# Changing a nanobody against RNase P protein component 4

The target, RNase P protein component 4: MREAREAVRFLVQEVYKDPQSGLSELQARLARRMAQKFRLKMPYELRILFCKRCKAYSPPIFGKTIRIRKGRIIFTCLRCGKKYRLFYKDVNRSSADRPSSP

The starting nanobody: QVQLVESGGGLAKPGGSLRLSCVATGTLSTIFRMGWYRQAPGKDRELVAEIFIGGVTNYADSVKGRFTISRDDAKNAVYLQMSDLKSEDTAVYYCNILDIIDDDGEPHAILYWGQGTRVTVSS

Predicted complex (target, then binder):
Amino acid sequence: MREAREAVRFLVQEVYKDPQSGLSELQARLARRMAQKFRLKMPYELRILFCKRCKAYSPPIFGKTIRIRKGRIIFTCLRCGKKYRLFYKDVNRSSADRPSSP
Amino acid sequence: QVQLVESGGGLAKPGGSLRLSCVATGTLSTIFRMGWYRQAPGKDRELVAEIFIGGVTNYADSVKGRFTISRDDAKNAVYLQMSDLKSEDTAVYYCNILDIIDDDGEPHAILYWGQGTRVTVSS
């Protein structure tokens, strides 16, 4: 369990060093298979490497566009157009022009 | 508790150079994006440069060819090399870091902001 979780984390880190390479796609697919085999909760940074709709390897930037809107990140798959949203919040923002909302 | 510490600002002459640094204290999970914004007096905050996980960069048109963003994930740091400085570059520069945290399958994101470092370009 611990060794499998560490191996998945390592593979995902390697993918993000160069997401376009053919090796990185193989490493991402291996990480997914290991998480499934060992019934690990799949981290978001691994899940977002794939499109749930068209099943493509679709890493951020290289396989999905990224848009940052107020309060959310929008990923759009470049192959099929499926959109994925992740909410975020700001922390430590202190500026005279800061919006009045969080 | 994560805090961003900016440094490297100051006074420069036109045509000069400065290197801004931003280092996060504390523990981050997955740094998805790092960026530099600036705010000149009386203006809205604007994006200057950003660098995403995987190394892809984006620049405001006004700084392309003059500024270079880079990141060092081992140090949780982002840098802005500023060259050929102009009076229009005078502003307070803020770094930010987008961290994605996955608590046992419950992902969320936090956008951390620095307190700002002043850059003044004047003859």

The target site combines helix residues such as Tyr16, Tyr44 and Glu45, strand residues such as Ile66 and Ile73, and loop residues such as Lys41, Pro60 and Val91. Numbering is sequential along each chain, rather than following an antibody scheme. All structures and outcomes here are computed, not measured.

Each variant changes the working design, the best binder so far, which is initially the starting nanobody.

## Arginine in place of Phe32, tyrosine in place of Gly105

Phe32 in the binder's CDR1 rests against target Pro60 and Phe75, while Gly105 in CDR3 grazes target Lys41 and Arg47. Do these changes favour or disfavour binding?

They are predicted to disfavour it strongly, and no reliable complex emerges. Putting a charge against a nonpolar patch may be responsible, although neither change is tested alone.

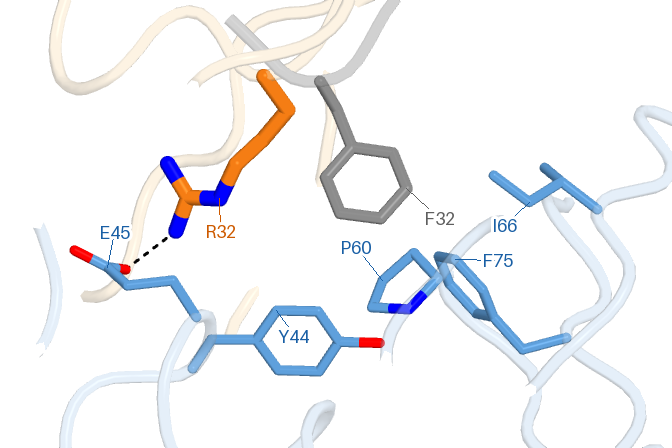
Arginine (orange) in place of Phe32 (gray), with target Pro60, Ile66 and Phe75 (blue). In every panel, a dashed line is a polar contact in that particular model; the discussion ignores those that don't recur across predictions.

## Aspartate in place of Gly105

Binder Gly105 lies at the fringe of target Lys41 and Arg47. Is aspartate here affinity-enhancing, affinity-reducing or neutral?

Neutral, by prediction, so it is not kept. Binder Asp104 gains a salt bridge to target Lys41, but the new aspartate finds no lasting partner, suggesting a peripheral position.

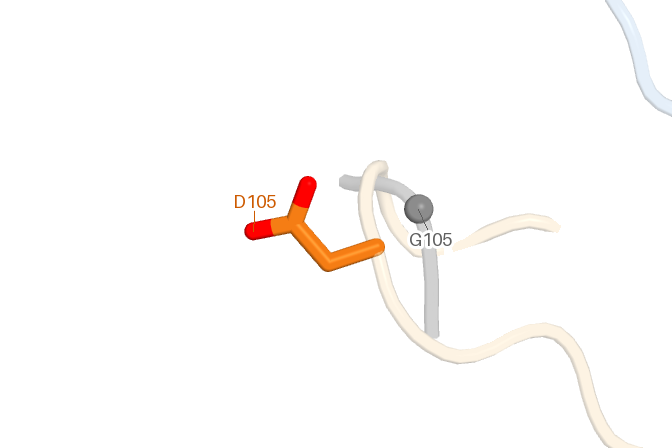
Aspartate in place of Gly105, with the old binder overlaid on the new pose.

## Lysine in place of Leu98, serine in place of Gly105

Leu98 in CDR3 sits against target Ile73, and Gly105 skims target Lys41 and Arg47. Does this pair push affinity up or down?

Far down, in the prediction, with no dependable binding pose. Since position 105 accepts aspartate, the likelier cause is burying a charged lysine beside Ile73.

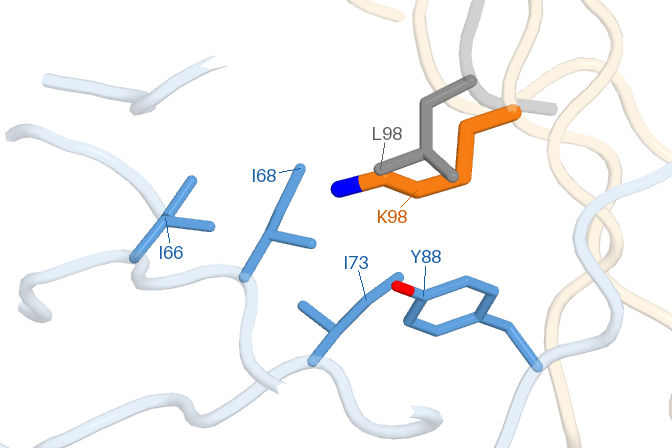
Lysine in place of Leu98, with target Ile66, Ile68, Ile73 and Tyr88.

## Glycine in place of Ile100, tryptophan in place of Pro107

Both original CDR3 residues lean on target Tyr44 and Leu86. Does binding survive their replacement intact?

No, predicted binding weakens, and the binder's placement becomes uncertain. Glycine removes a side chain and tryptophan adds bulk, so either could disturb the loop's fit.

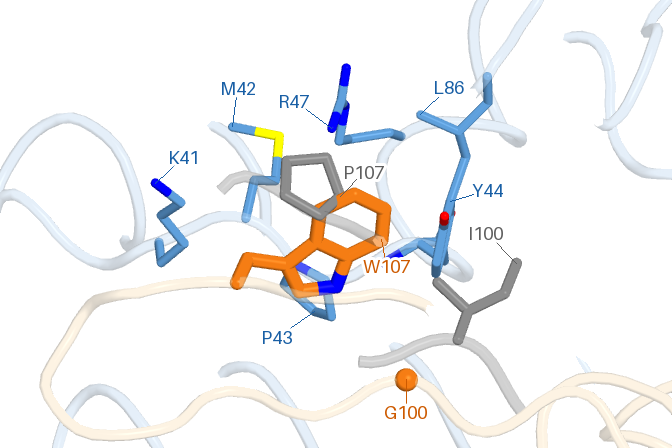
Glycine in place of Ile100 and tryptophan in place of Pro107, with target Tyr44 and Leu86.

## Leucine in place of Asp104, tyrosine in place of Pro107

In CDR3, Asp104 touches target Lys41, and Pro107 meets target Tyr44 and Leu86. Is binding preserved in this variant?

It is predicted to be essentially preserved, and the working design stays. Leu104 has no steady partner, but Tyr107 lies against target Tyr44 and hydrogen-bonds to Arg47 and the Met42 backbone. Binder Asp102 loses its hydrogen bond to the Tyr44 backbone, so gains and losses may cancel.

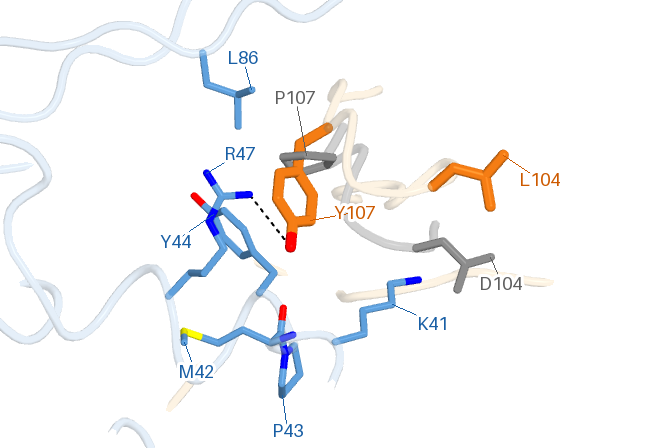
Leucine in place of Asp104 and tyrosine in place of Pro107, with target Lys41, Met42, Tyr44 and Arg47.

## Glutamate in place of Ala109

Ala109 in CDR3 pairs its backbone with target Phe87 and Lys89 and touches Tyr88. Does glutamate favour or disfavour binding?

It heavily disfavours modelled binding, leaving no trustworthy pose. A carboxylate is probably costly to strip of water in these largely nonpolar surroundings.

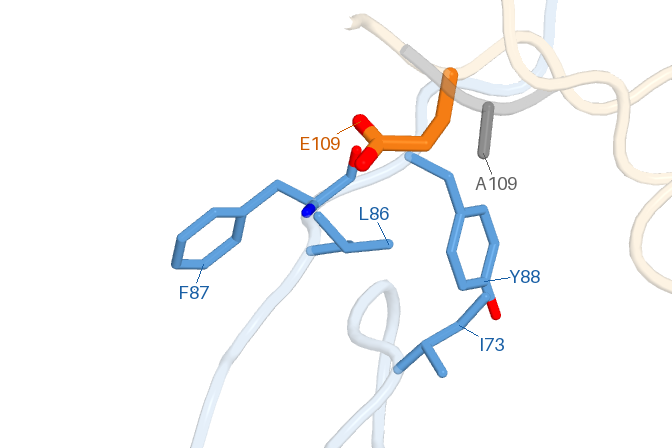
Glutamate in place of Ala109, with target Ile73, Leu86, Phe87 and Tyr88.

## Leucine in place of Ile110, lysine in place of Tyr112

Both original CDR3 side chains contact target Val91. Would you class this variant as enhancing, reducing or neutral for affinity?

Reducing, as computed. Lys112 still meets Val91, but Leu110 only brushes it, and binder Trp113 loses hydrogen bonds to target Asp90 and Val91. The end of CDR3 seems to loosen, despite new bonds to target Lys41 elsewhere.

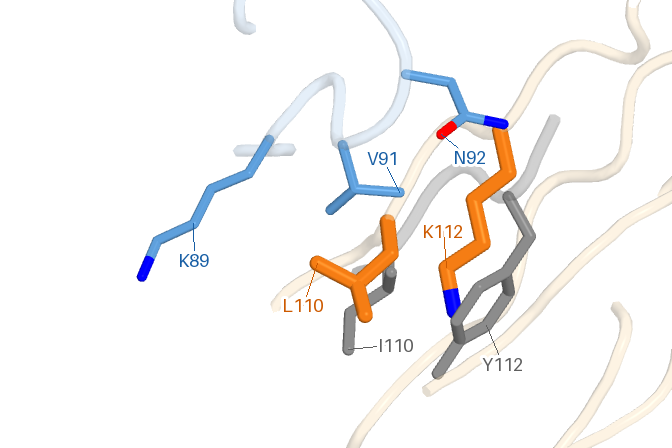
Leucine in place of Ile110 and lysine in place of Tyr112, with target Lys89, Val91 and Asn92.

## Lysine in place of Ile53, glycine in place of Ala109

Ile53 in CDR2 touches target Tyr16, and binder Ala109 touches target Tyr88. Which way do these changes push affinity?

Neither way, the prediction suggests, and neither is kept. Lys53 trades Tyr16 for a salt bridge with target Glu45, while Gly109 loses Tyr88 but retains the backbone pairing. The new charge pairing may offset the lost packing.

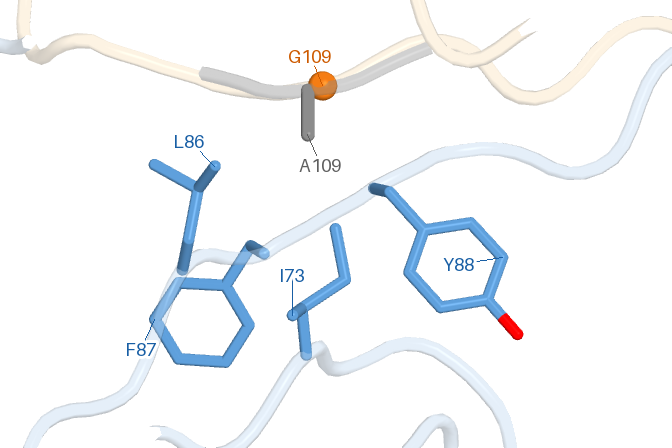
Glycine in place of Ala109, with target Ile73, Phe87 and Tyr88.

## Arginine in place of Ile100, leucine in place of Ala109

Binder Ile100 rests on target Tyr44 and Leu86, and Ala109 on target Tyr88. Does binding come through intact?

Yes, and it is predicted to improve, so this becomes the working design. Arg100 keeps Tyr44 and forms a salt bridge with target Glu45. Leu109 keeps the backbone pairing and also reaches target Tyr44 and Ile73. The binder shifts, its Phe32 leaving target Phe75 and meeting Tyr16. Both charge pairing and fuller packing plausibly help, but their shares cannot be separated.

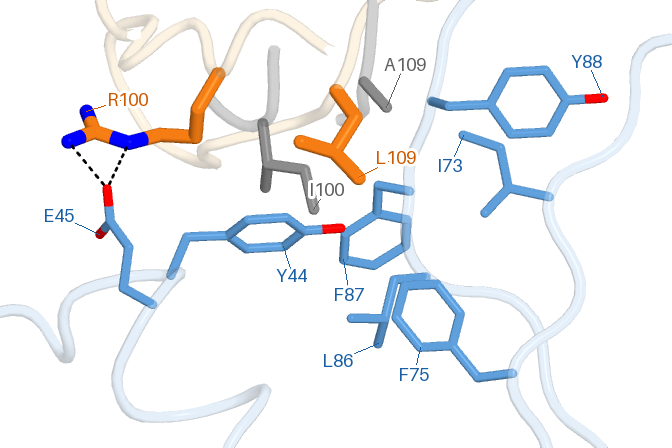
Arginine in place of Ile100 and leucine in place of Ala109, with target Tyr44, Glu45, Ile73 and Tyr88.

## Glutamate in place of His108

His108 in CDR3 lies against target Phe87 and Lys89. Is binding preserved with glutamate?

No, predicted binding is reduced. Glu108 forms a salt bridge with Lys89, but binder Leu109 loses target Tyr44, Ile73 and its backbone bond to Phe87. The bridge apparently cannot repay that disruption.

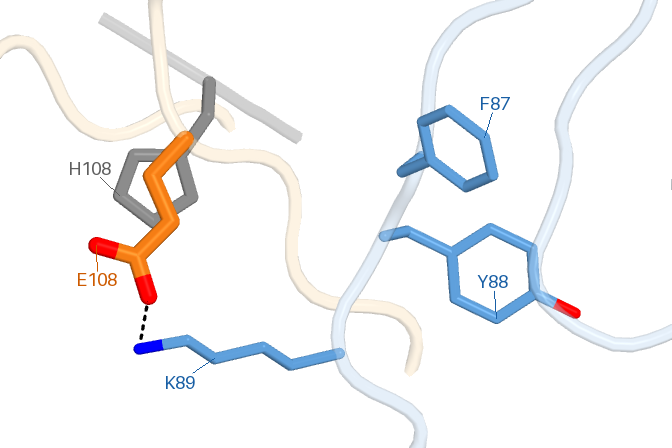
Glutamate in place of His108, with target Phe87, Tyr88 and Lys89.

## Histidine in place of Leu109, valine in place of Ile110

Binder Leu109 nestles among target Tyr44, Ile73 and Tyr88, while Ile110 meets target Lys89 and Val91. Is binding favoured or disfavoured?

Strongly disfavoured, by prediction. The pose moves, His109 lacks the Tyr44 contact and the backbone bond to target Phe87, and Val110 no longer reaches Lys89. Polar histidine may suit this hollow poorly, though the shorter valine could contribute.

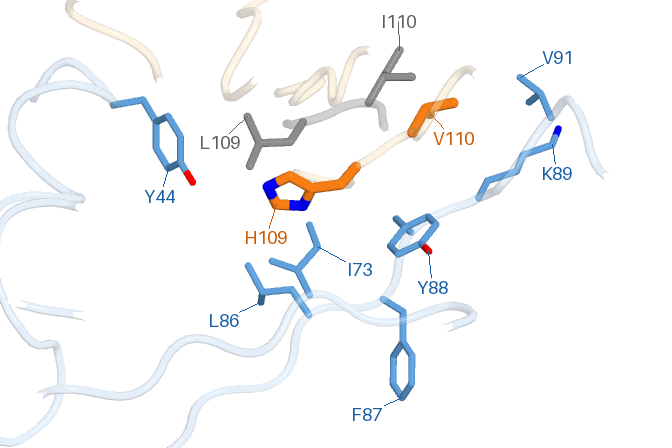
Histidine in place of Leu109 and valine in place of Ile110, with target Tyr44, Ile73, Lys89 and Val91.

## Arginine in place of Phe52, tyrosine in place of Asn96

Phe52 in CDR2 covers target Pro60, Ile61 and Ile66, and Asn96 in CDR3 just reaches target Ile68. Does this variant enhance affinity, reduce it or leave it alone?

It greatly reduces expected affinity, and no convincing pose remains. Charge on a nonpolar patch or crowding by tyrosine could explain this.

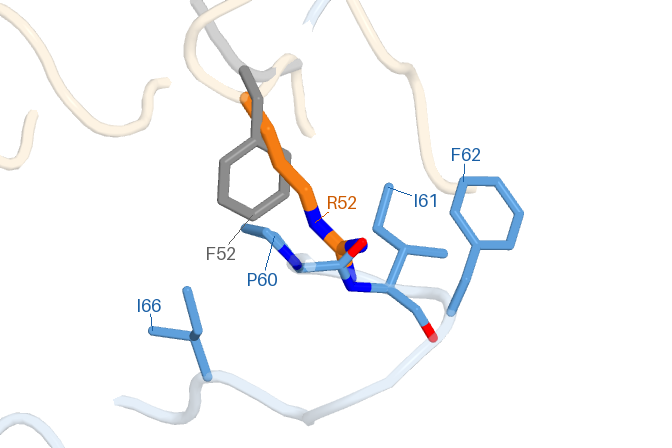
Arginine in place of Phe52, overlaid on the earlier pose, with target Pro60, Ile61 and Ile66.

## Tyrosine in place of Phe52

This change adds a hydroxyl to the binder ring covering target Pro60, Ile61 and Ile66. Does affinity go up or down?

Up, as modelled, and tyrosine joins the working design. The ring keeps those contacts, while binder Arg33 gains a hydrogen bond to the Ile66 backbone and framework Leu47 meets target Arg67. The hydroxyl shows no bond of its own to the target, so its benefit may be indirect.

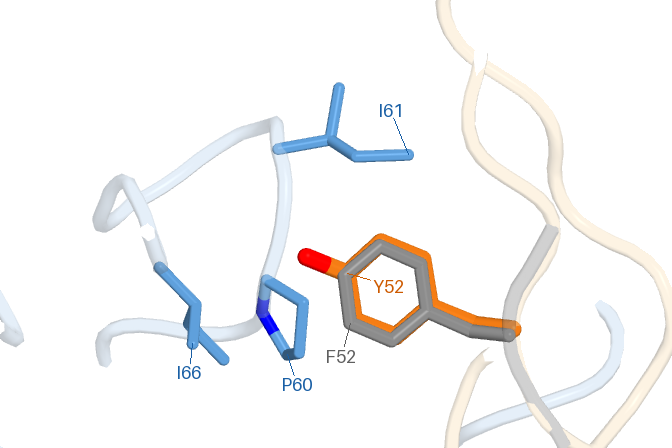
Tyrosine in place of Phe52, with target Pro60, Ile61 and Ile66.

## Lysine in place of Thr57

Thr57 in CDR2 makes only glancing contact with target Ile61. Does binding survive lysine here?

Yes, predicted binding is intact but no better, so the change is dropped. Lysine also merely grazes Ile61, probably leaving its charge in water.

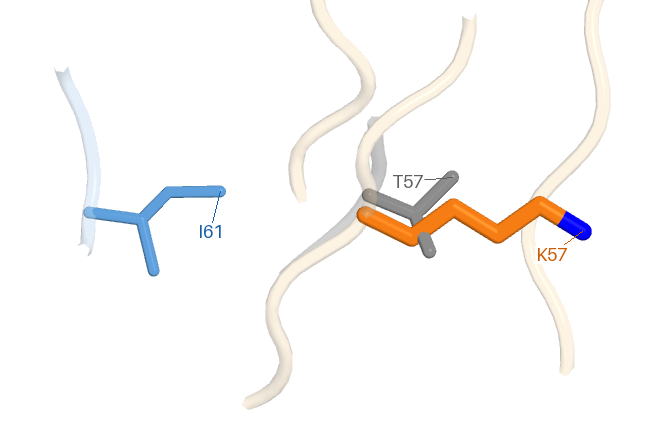
Lysine in place of Thr57, with target Ile61.

## Serine in place of Gly54

Gly54 in CDR2 lightly brushes target Tyr16 and Lys17. Does serine preserve binding?

No, computed binding falls sharply, with no reliable pose. Such light contacts do not explain the loss; perhaps the loop needs a backbone shape that glycine adopts most easily.

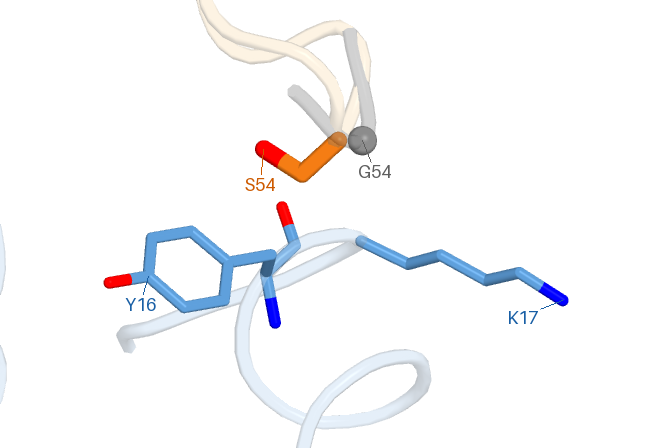
Serine in place of Gly54, overlaid on the earlier pose, with target Tyr16 and Lys17.

## Tyrosine in place of Thr57, leucine in place of Glu106

Binder Thr57 skims target Ile61, while Glu106 in CDR3 forms a salt bridge with target Arg47 and touches Phe87. Do these changes favour or disfavour binding?

They are predicted to do neither, and are not kept. Tyr57 stays marginal, and Leu106 only grazes target Lys41. The lost bridge may be too exposed to water to matter much.

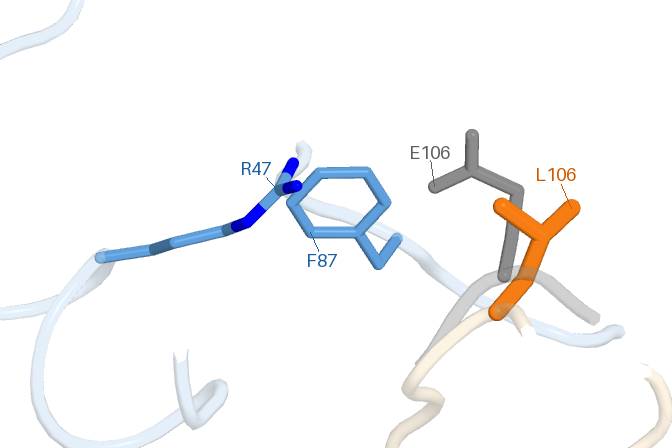
Leucine in place of Glu106, with target Arg47 and Phe87.

## Leucine in place of Thr30

Thr30 in CDR1 scarcely reaches target Glu45. Is leucine affinity-enhancing, affinity-reducing or neutral?

Neutral in the prediction, so threonine stays. Leucine makes similarly faint contact, suggesting another position on the rim.

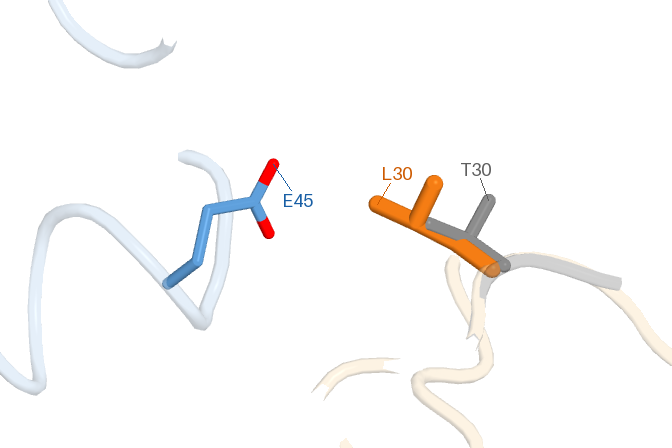
Leucine in place of Thr30, with target Glu45.

## Tryptophan in place of Asp102

Asp102 in CDR3 holds target Lys41 through a salt bridge and a backbone hydrogen bond. Would you expect tryptophan to raise or lower affinity?

It lowers predicted affinity greatly. Trp102 finds no stable contact, the binder shifts, and its Arg33 loses the bond to target Ile66. Aspartate probably helps anchor the loop.

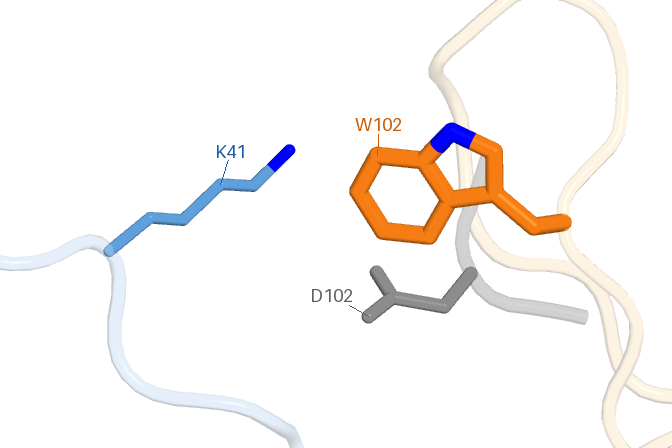
Tryptophan in place of Asp102, with target Lys41.

## Valine in place of Asn58, threonine in place of Pro107

Asn58 in CDR2 contacts target Ile61, and Pro107 in CDR3 contacts target Tyr44. Does binding survive intact?

No, modelled binding weakens severely, and the binder has no clear placement. Position 107 accepted tyrosine in an earlier variant, so proline is not always required, and either change could be responsible.

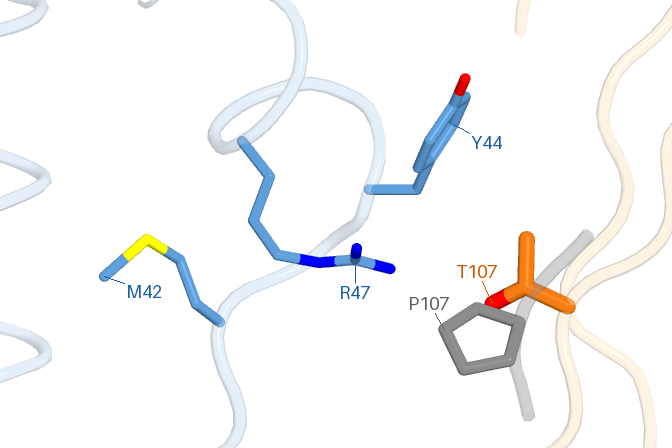
Threonine in place of Pro107, with target Met42, Tyr44 and Arg47.

## What this target wants from a binder

The best design carries tyrosine in place of Phe52, arginine in place of Ile100 and leucine in place of Ala109. It is predicted to bind far better than the start, with a confidently modelled interface.

Its sequence: QVQLVESGGGLAKPGGSLRLSCVATGTLSTIFRMGWYRQAPGKDRELVAEIYIGGVTNYADSVKGRFTISRDDAKNAVYLQMSDLKSEDTAVYYCNILDRIDDDGEPHLILYWGQGTRVTVSS

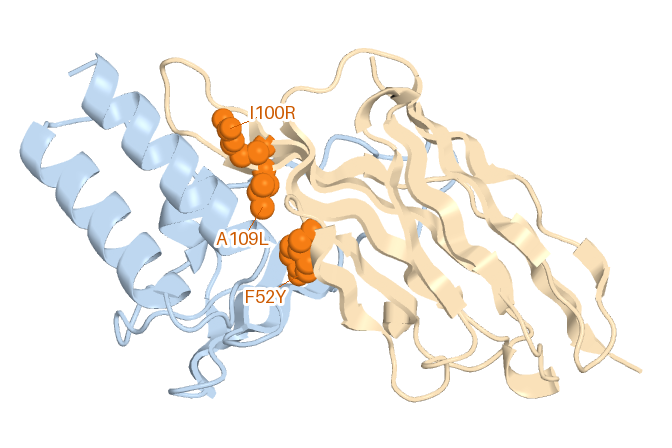
The final complex, with the target pale blue, the binder pale orange and side chains that differ from the start as orange spheres.

The predictions favour nonpolar packing at the centre of the interface. Binder position 52 suits an aromatic ring, preferably tyrosine, over target Pro60, Ile61 and Ile66, with binder Phe32 nearby and Leu98 against target Ile73. Binder Leu109 and Arg100 are favoured as a pair, the leucine reaching target Tyr44 and Ile73 and the arginine pairing with Glu45.

They also favour keeping binder Gly54, His108 beside target Lys89, Asp102 opposite target Lys41, and the backbone pairing at the end of CDR3. Binder positions 30, 57, 105 and 106 tolerate some changes without gain. The main things to avoid are charges facing nonpolar patches, most clearly at position 109 and probably at 32, 52 and 98, and new salt bridges that cost both packing and backbone hydrogen bonds.